The target was a lipocalin family protein from Dyadobacter.

Target sequence: MTKLLFALTIPLFLLACKKDSPKPDPTIQTIVGTWKHTAYEKNVNGVKTWAPIDVEPHYMTFRSDGLIVDSNGLPQCCAPKAYYVNGVLFEVQPKETVPVNDQCGLVDCISCDTWNIEQTENELIVTICQPHNLKSKYIRE

Starting nanobody, numbered sequentially along the chain: QVQLQESGGGLVQAGGSLRLSCAASGNTYSLYAMGWYRQAPGKEREFVAAILFGYRLQYADSVKGRFTISRDNAKNTVYLQMNSLKPEDTAVYYCASLVDDYWGQGTQVTVSS

A model of the two together, with the target as the first chain:
Amino acid sequence: MTKLLFALTIPLFLLACKKDSPKPDPTIQTIVGTWKHTAYEKNVNGVKTWAPIDVEPHYMTFRSDGLIVDSNGLPQCCAPKAYYVNGVLFEVQPKETVPVNDQCGLVDCISCDTWNIEQTENELIVTICQPHNLKSKYIRE
Amino acid sequence: QVQLQESGGGLVQAGGSLRLSCAASGNTYSLYAMGWYRQAPGKEREFVAAILFGYRLQYADSVKGRFTISRDNAKNTVYLQMNSLKPEDTAVYYCASLVDDYWGQGTQVTVSS
């Protein structure tokens, strides 16, 4: 009778085993988390100025493995395979299969393969494509 | 300079569908942040949908699940597919290039009950 109780507990212990989360690469450690898009550069007749975001709130999340995801945890469309953080290159190499974001089929991407991210403490300045260097500003949530 | 021209508006019965097009002439970064806005008589212009900053699809809550924005860079065109139309969707629809501050002239959408 006691042997049947031990057999039931063995599968439960195996199911309770948790994966260790990978430590973030030092290059991206400080950008992990969720960031609110607060401003973007306009380019009117060759003059660049900052404009506030006046549409629905938009958020960008960096996972601990460096994958950029939306508020549903799905990969952000047109996300780069690599990006610079304060001049240091980070290559995104997720260890598991990345889920499909069905919305991405609607976006005909014009982004570059690599983003440039400049971080000061709680602010990111993101440049997606060269040579136009249009920038976006994000604040940590 | 960028020029934006909307087309595809018209009269449609409630529950019907329309597809709006916004053709851009100019450089490719004009499509970087493209949006649709609408203005009904006596109301302020309101946001409808956008492809923001090269990658993000975003919708007003009032149109989520019914409207779909898409982009075709080869044609320099942004589309708004409008399904399950309601009389409250009646408005002039404008496309805009947010980084350039260019606006189209608008296309009328009228949804009859």

All structures and binding outcomes here were predicted by computer, and none was measured.

## Mutant 1: F53T + D101W

In the starting binder, F53 of CDR2 lay against target H37, Y40 and I53, while D101 of CDR3 formed a salt bridge with target K42. The prediction placed F53->T + D101->W far below the starting design, which remained the incumbent. No reliable binding pose emerged. Losing either the aromatic surface or the charge pair could have been responsible.

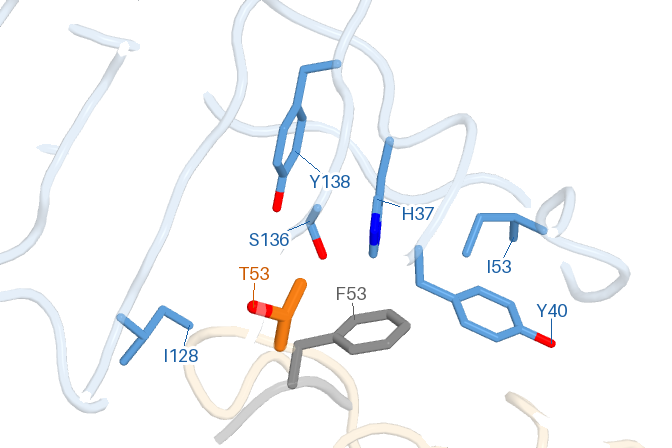
F53->T near target H37, Y40 and I53, with the old side chain gray, the new one orange and target residues blue. Only one of the repeated predictions is pictured each time, with dashes for its possible hydrogen bonds; the description keeps to bonds found in a majority of the models.

## Mutant 2: Y29L + V99Y

Binder Y29 in CDR1 touched target H132, and binder V99 in CDR3 met target Y40 and L134, with a backbone hydrogen bond to N43. For Y29->L + V99->Y, modelled binding was about the same, and the incumbent stayed. L29 still reached target H132, while Y99 contacted target E41, K42, N43 and L134. The backbone bond survived, which may explain why the larger ring was tolerated.

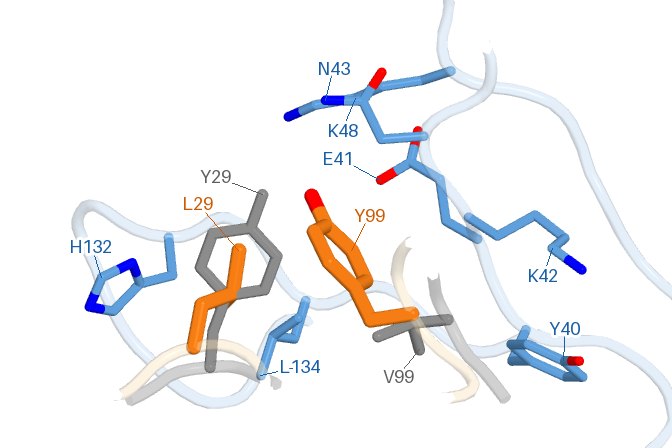
V99->Y + Y29->L, with target K42, N43, H132 and L134.

## Mutant 3: R56Y

Binder R56 in CDR2 rested against target H58. With R56->Y, the nanobody ranked higher in predicted binding and became the incumbent. The tyrosine kept that contact and also lay against target H37, hydrogen bonding to it. An aromatic ring with a polar tip probably suited these histidines better than a flexible, positively charged chain.

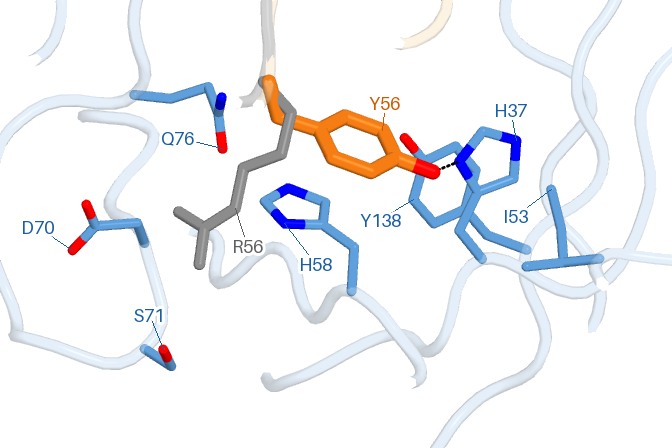
R56->Y beside target H37, H58, Q76 and Y138.

## Mutant 4: I51K + L98F

Binder I51 in CDR2 only grazed target L106, and binder L98 in CDR3 leaned on target Y40. I51->K + L98->F produced far weaker predicted binding and was dropped. The complex could not be placed with confidence. Lysine may have disturbed the nanobody's own hydrophobic packing, or phenylalanine may have crowded target Y40.

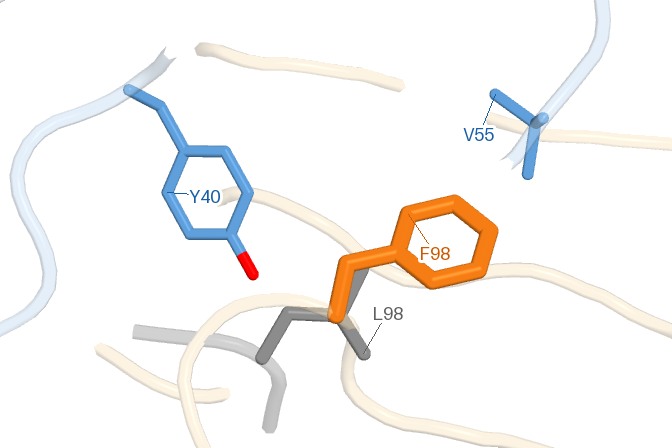
L98->F with target Y40 and V55.

## Mutant 5: F53H + L57V

In CDR2, binder F53 contacted target H37, Y40 and I53, and binder L57 covered target L106 and V107. In silico, F53->H + L57->V lowered affinity, so the incumbent stood. H53 hydrogen bonded to target H37 and S136, but the shorter V57 only brushed target Q103 and V107. The new polar bonds apparently did not repay the lost hydrophobic contact, though neither swap was tested alone.

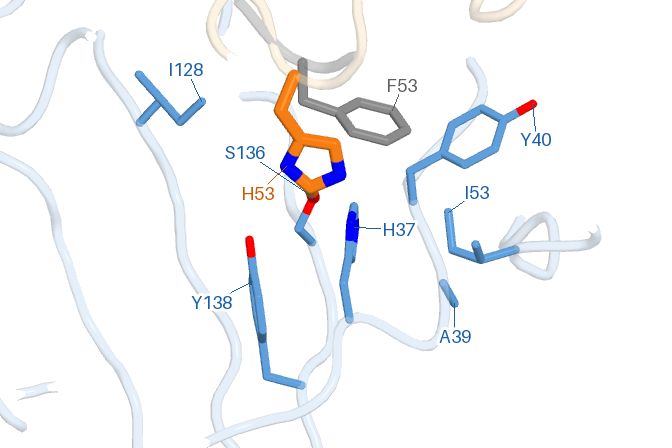
F53->H among target H37, Y40, I53 and S136.

## Mutant 6: G54F + Y59F

These CDR2 residues made only marginal contact, binder G54 with target C78 and V107, and binder Y59 with target E56. The mutant bearing G54->F + Y59->F underperformed the incumbent in the prediction and was set aside. F54 reached target W115 and I128, while F59 had no stable partner. Binder Y55 lost target Q76 and I128, suggesting that the added ring competed with its neighbour for space.

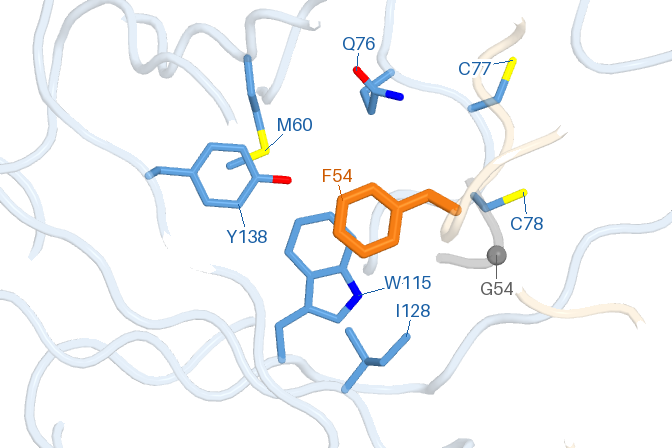
G54->F near target C78, W115 and I128.

## Mutant 7: Y32H + Y55R

Binder Y32 in CDR1 touched target Q130 and L134. Binder Y55 in CDR2 sat among target Q76, C78, W115 and I128 and hydrogen bonded to Y138. Modelling put Y32->H + Y55->R below the incumbent, which was retained. H32 met target I110 and L134, while R55 kept the bond to target Y138 but lost I128 and the backbone bond to Q76. This largely nonpolar pocket may have disfavored a charge, although the other swap could have contributed.

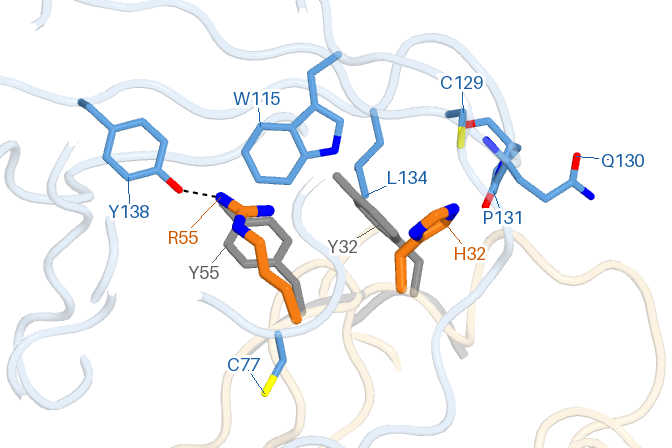
Y55->R + Y32->H, with target C77, W115, L134 and Y138.

## Mutant 8: F53M + Q58Y

Binder F53 occupied the patch of target H37, Y40 and I53, while binder Q58, also in CDR2, hydrogen bonded to the target backbone at E56 and P57. For F53->M + Q58->Y, the modelled interface bound better, and both swaps were carried forward.

M53 lay against target V126, I128 and S136. Y58 hydrogen bonded to target H37 and spread over I53, V55, P57 and H58, and binder L52 took up the patch that F53 had left. The gain plausibly came from this broader coverage, without belonging clearly to either swap.

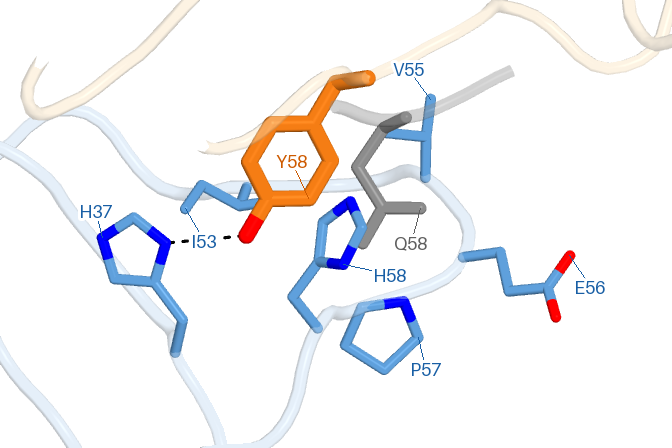
Q58->Y against target H37, I53, V55, P57 and H58.

## Mutant 9: Y56R

Binder Y56 now contacted target H37 and H58 and hydrogen bonded to Q76 and Y138. With the reversion Y56->R, the mutant ranked below the incumbent as a predicted binder, so tyrosine stayed. Arginine still touched both histidines and bonded to target Q76 and the backbone of target Y59. However, it lost target Y138, and binder Y58 lost its packing against target H37 and P57. The ring at 56 therefore seemed to support its neighbour as well.

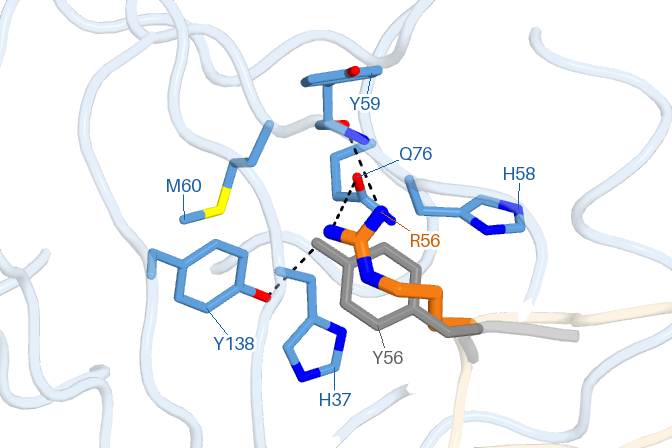
Y56->R with target H37, H58, Y59, Q76 and Y138.

## Mutant 10: Y32H

Binder Y32 lay against target I110, C129 and L134. Y32->H left predicted binding essentially unaltered and was not adopted. Histidine held the same partners, and binder Y29 gained contact with target C129 and L134. A smaller ring appeared sufficient here, hinting that Y55->R had been the costlier swap in mutant 7, albeit on a different background.

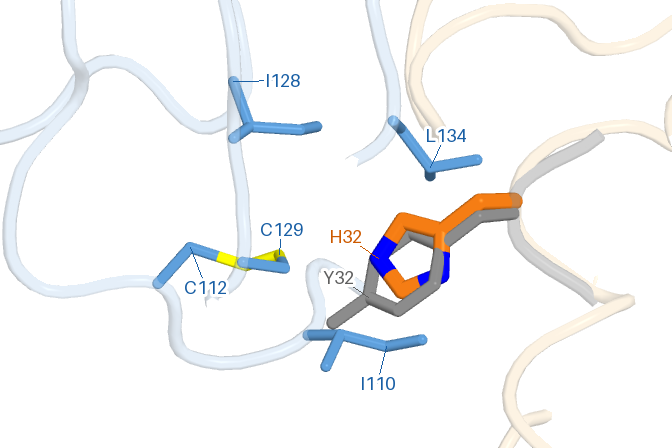
Y32->H beside target I110, C129 and L134.

## Mutant 11: Y29F + L98R

Binder Y29 skimmed target C129 and Q130, while binder L98 touched target Y40 and made a backbone hydrogen bond to K42. Y29->F + L98->R was computed to reduce affinity, and neither swap was kept. F29 reached target H132, and R98 stayed on target Y40 without the backbone bond. Binder L52 also lost target H37 and I53. A positive charge near target K42 was one possible cause, but it was not isolated.

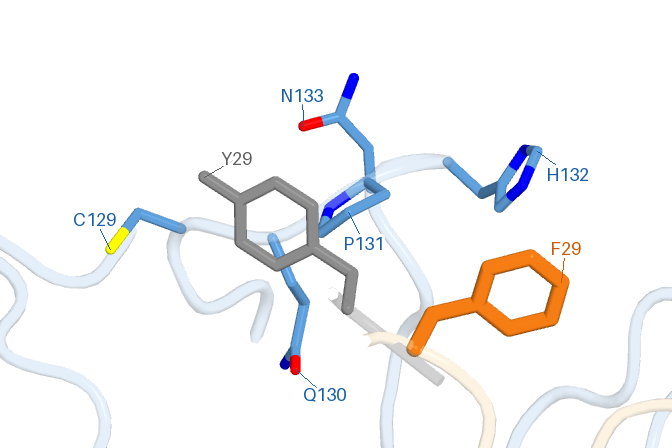
Y29->F near target C129, Q130 and H132.

## Mutant 12: L52T

Binder L52 in CDR2 covered target H37, Y40 and I53. The nanobody carrying L52->T fell short of the incumbent in predicted binding and was discarded. Threonine retained only a glancing contact with target H37, and binder L98 lost its backbone bond to target K42. The small, polar side chain probably left this aromatic and aliphatic patch underfilled.

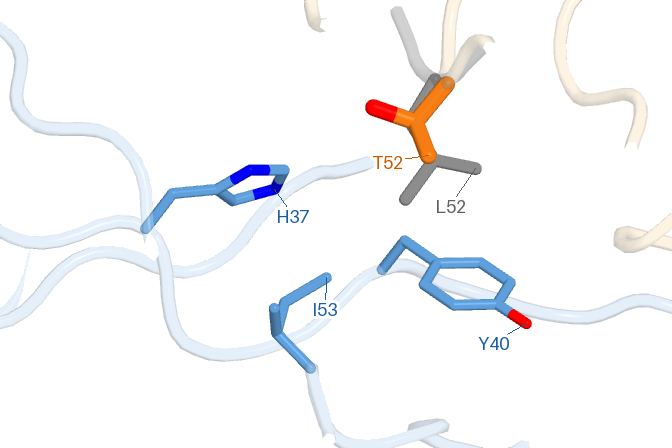
L52->T with target H37, Y40 and I53.

## Mutant 13: Y58D

Binder Y58 hydrogen bonded to target H37 and lay across I53, V55, P57 and H58. The calculation placed Y58->D far below the incumbent, which stood. There was no dependable pose from which to read new contacts. Aspartate removed a broad ring and would have put a negative charge near target E56, and either effect could have hurt.

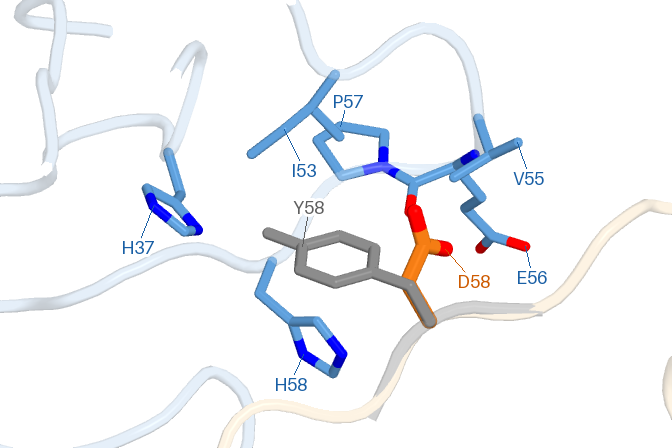
Y58->D laid onto the earlier design's pose, with target H37, V55, E56 and P57.

## Mutant 14: L57F

Binder L57 touched target L106 and hydrogen bonded through its backbone to target H58. For L57->F, the interface was predicted to bind about as well, and leucine was retained. Phenylalanine kept the backbone bond but lost the contact with target L106. On this background, the main chain at 57 seemed to matter more than that side-chain contact.

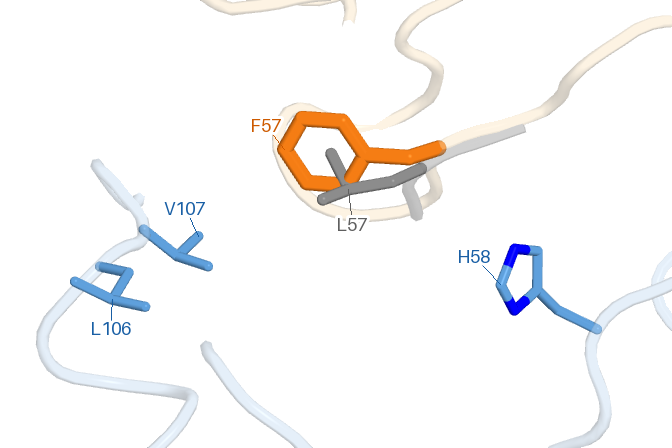
L57->F near target H58, L106 and V107.

## Mutant 15: Y32I + Y58N

Binder Y32 met target I110, C129 and L134, and binder Y58 spanned the surface around target H37 and V55. With Y32->I + Y58->N, the mutant ranked lower in expected binding and was rejected. I32 touched target I128 instead, N58 bonded only to the backbone of target E56, and binder L52 came off its patch. The result fitted a need for the ring at 58, although the ring at 32 had gone too.

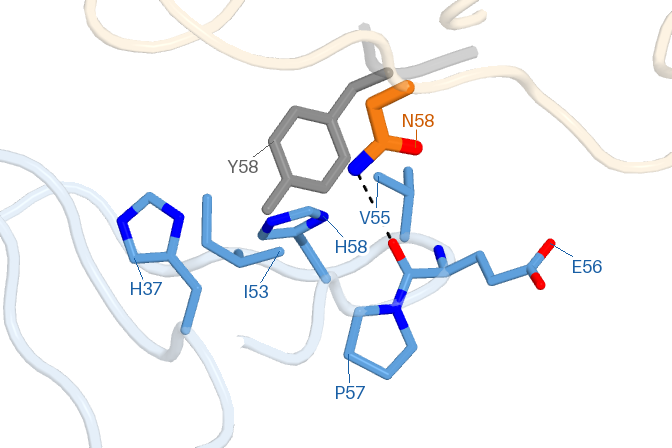
Y58->N with target H37, I53, V55 and E56.

## Mutant 16: L98I

Binder L98 rested on target Y40, with its backbone bonded to target K42. L98->I produced little change in modelled binding, so the incumbent remained. Isoleucine preserved the hydrogen bond while giving up target Y40, which suggested that this side-chain contact was dispensable when the backbone held.

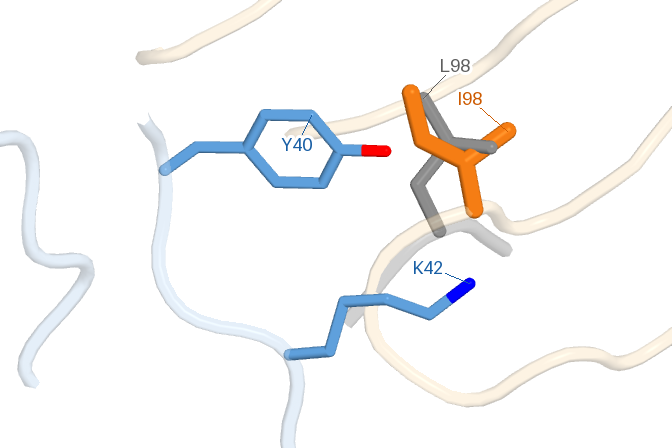
L98->I beside target Y40 and K42.

## Mutant 17: Y32F + G54R

Binder Y32 contacted target I110, C129 and L134, while binder G54 scarcely reached target C78 and V107. In silico, Y32->F + G54->R weakened affinity, and the pair was dropped. F32 kept target I110 and L134, and R54 also settled on target I110. Framework R71 of the binder exchanged a hydrogen bond to the target backbone at D108 for one at V107. As in mutant 6, bulk in place of glycine may have disturbed nearby contacts.

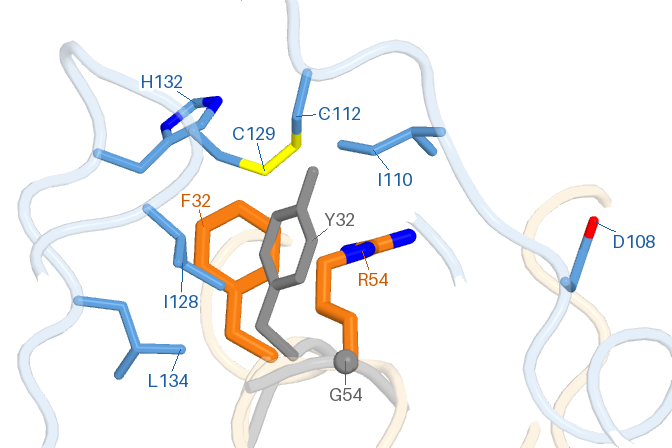
Y32->F + G54->R, with target D108, I110, C129 and L134.

## Mutant 18: Y32F + L52I

Binder Y32 sat against target I110, C129 and L134, and binder L52 against target H37, Y40 and I53. The mutant bearing Y32->F + L52->I outperformed the incumbent in predicted binding and replaced it. F32 kept the same partners, and I52 held target H37 and Y40. Binder M53 traded target V126 for L134 and K135, and binder Y55 regained a hydrogen bond to target Y138. These conservative swaps may have let CDR2 seat more closely, but neither was tested alone.

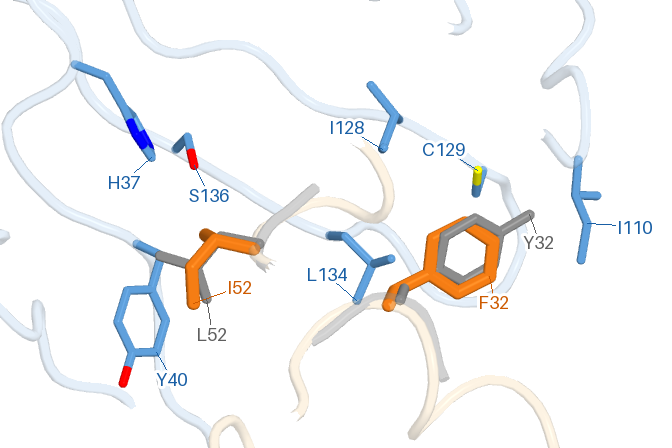
Y32->F + L52->I, with target H37, Y40, I110, C129 and L134.

## The resulting design

The best design came from mutant 18 and carried Y32->F + L52->I + F53->M + R56->Y + Q58->Y. Its predicted binding was far better than that of the start, and its interface was modelled with confidence.

Final sequence: QVQLQESGGGLVQAGGSLRLSCAASGNTYSLFAMGWYRQAPGKEREFVAAIIMGYYLYYADSVKGRFTISRDNAKNTVYLQMNSLKPEDTAVYYCASLVDDYWGQGTQVTVSS

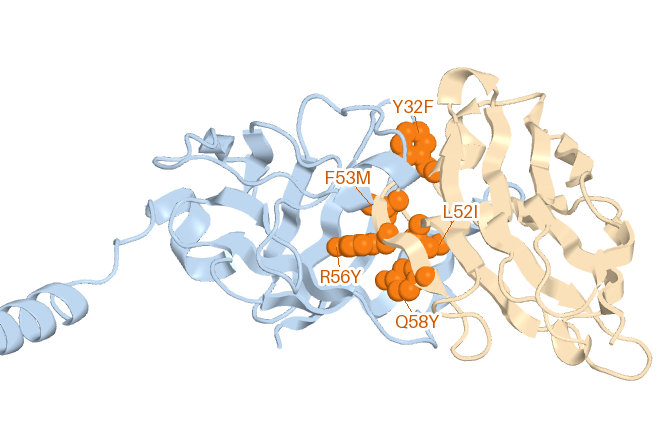
The whole final complex, with the target pale blue, the binder pale orange and side chains that differ from the start as orange spheres.

## What the predictions favored

CDR2 carried much of the interface. The clearest preferences were for tyrosine at binder 56 and 58, combining ring contact around target H37 and H58 with hydrogen bonds. Binder 52 favored leucine or isoleucine against target H37 and Y40. Evidence from paired swaps was less direct, but supported methionine at binder 53 near target I128 and S136, glycine at binder 54, and tyrosine at binder 55 beside target W115 and Y138. A ring at binder 32 suited target I110, C129 and L134.

Binder 57, 98 and 99 tolerated some side-chain change where their backbone hydrogen bonds survived. Framework R71 and N73 of the binder held the target stretch from L106 to I110, but were never varied.

The predictions argued against small polar residues at binder 52 or 58, especially aspartate at 58, and against arginine at 56. Less certainly, they disfavored bulk at 54, positive charge at 51, 55 or 98, and shrinking 53 while removing the salt bridge between binder D101 and target K42.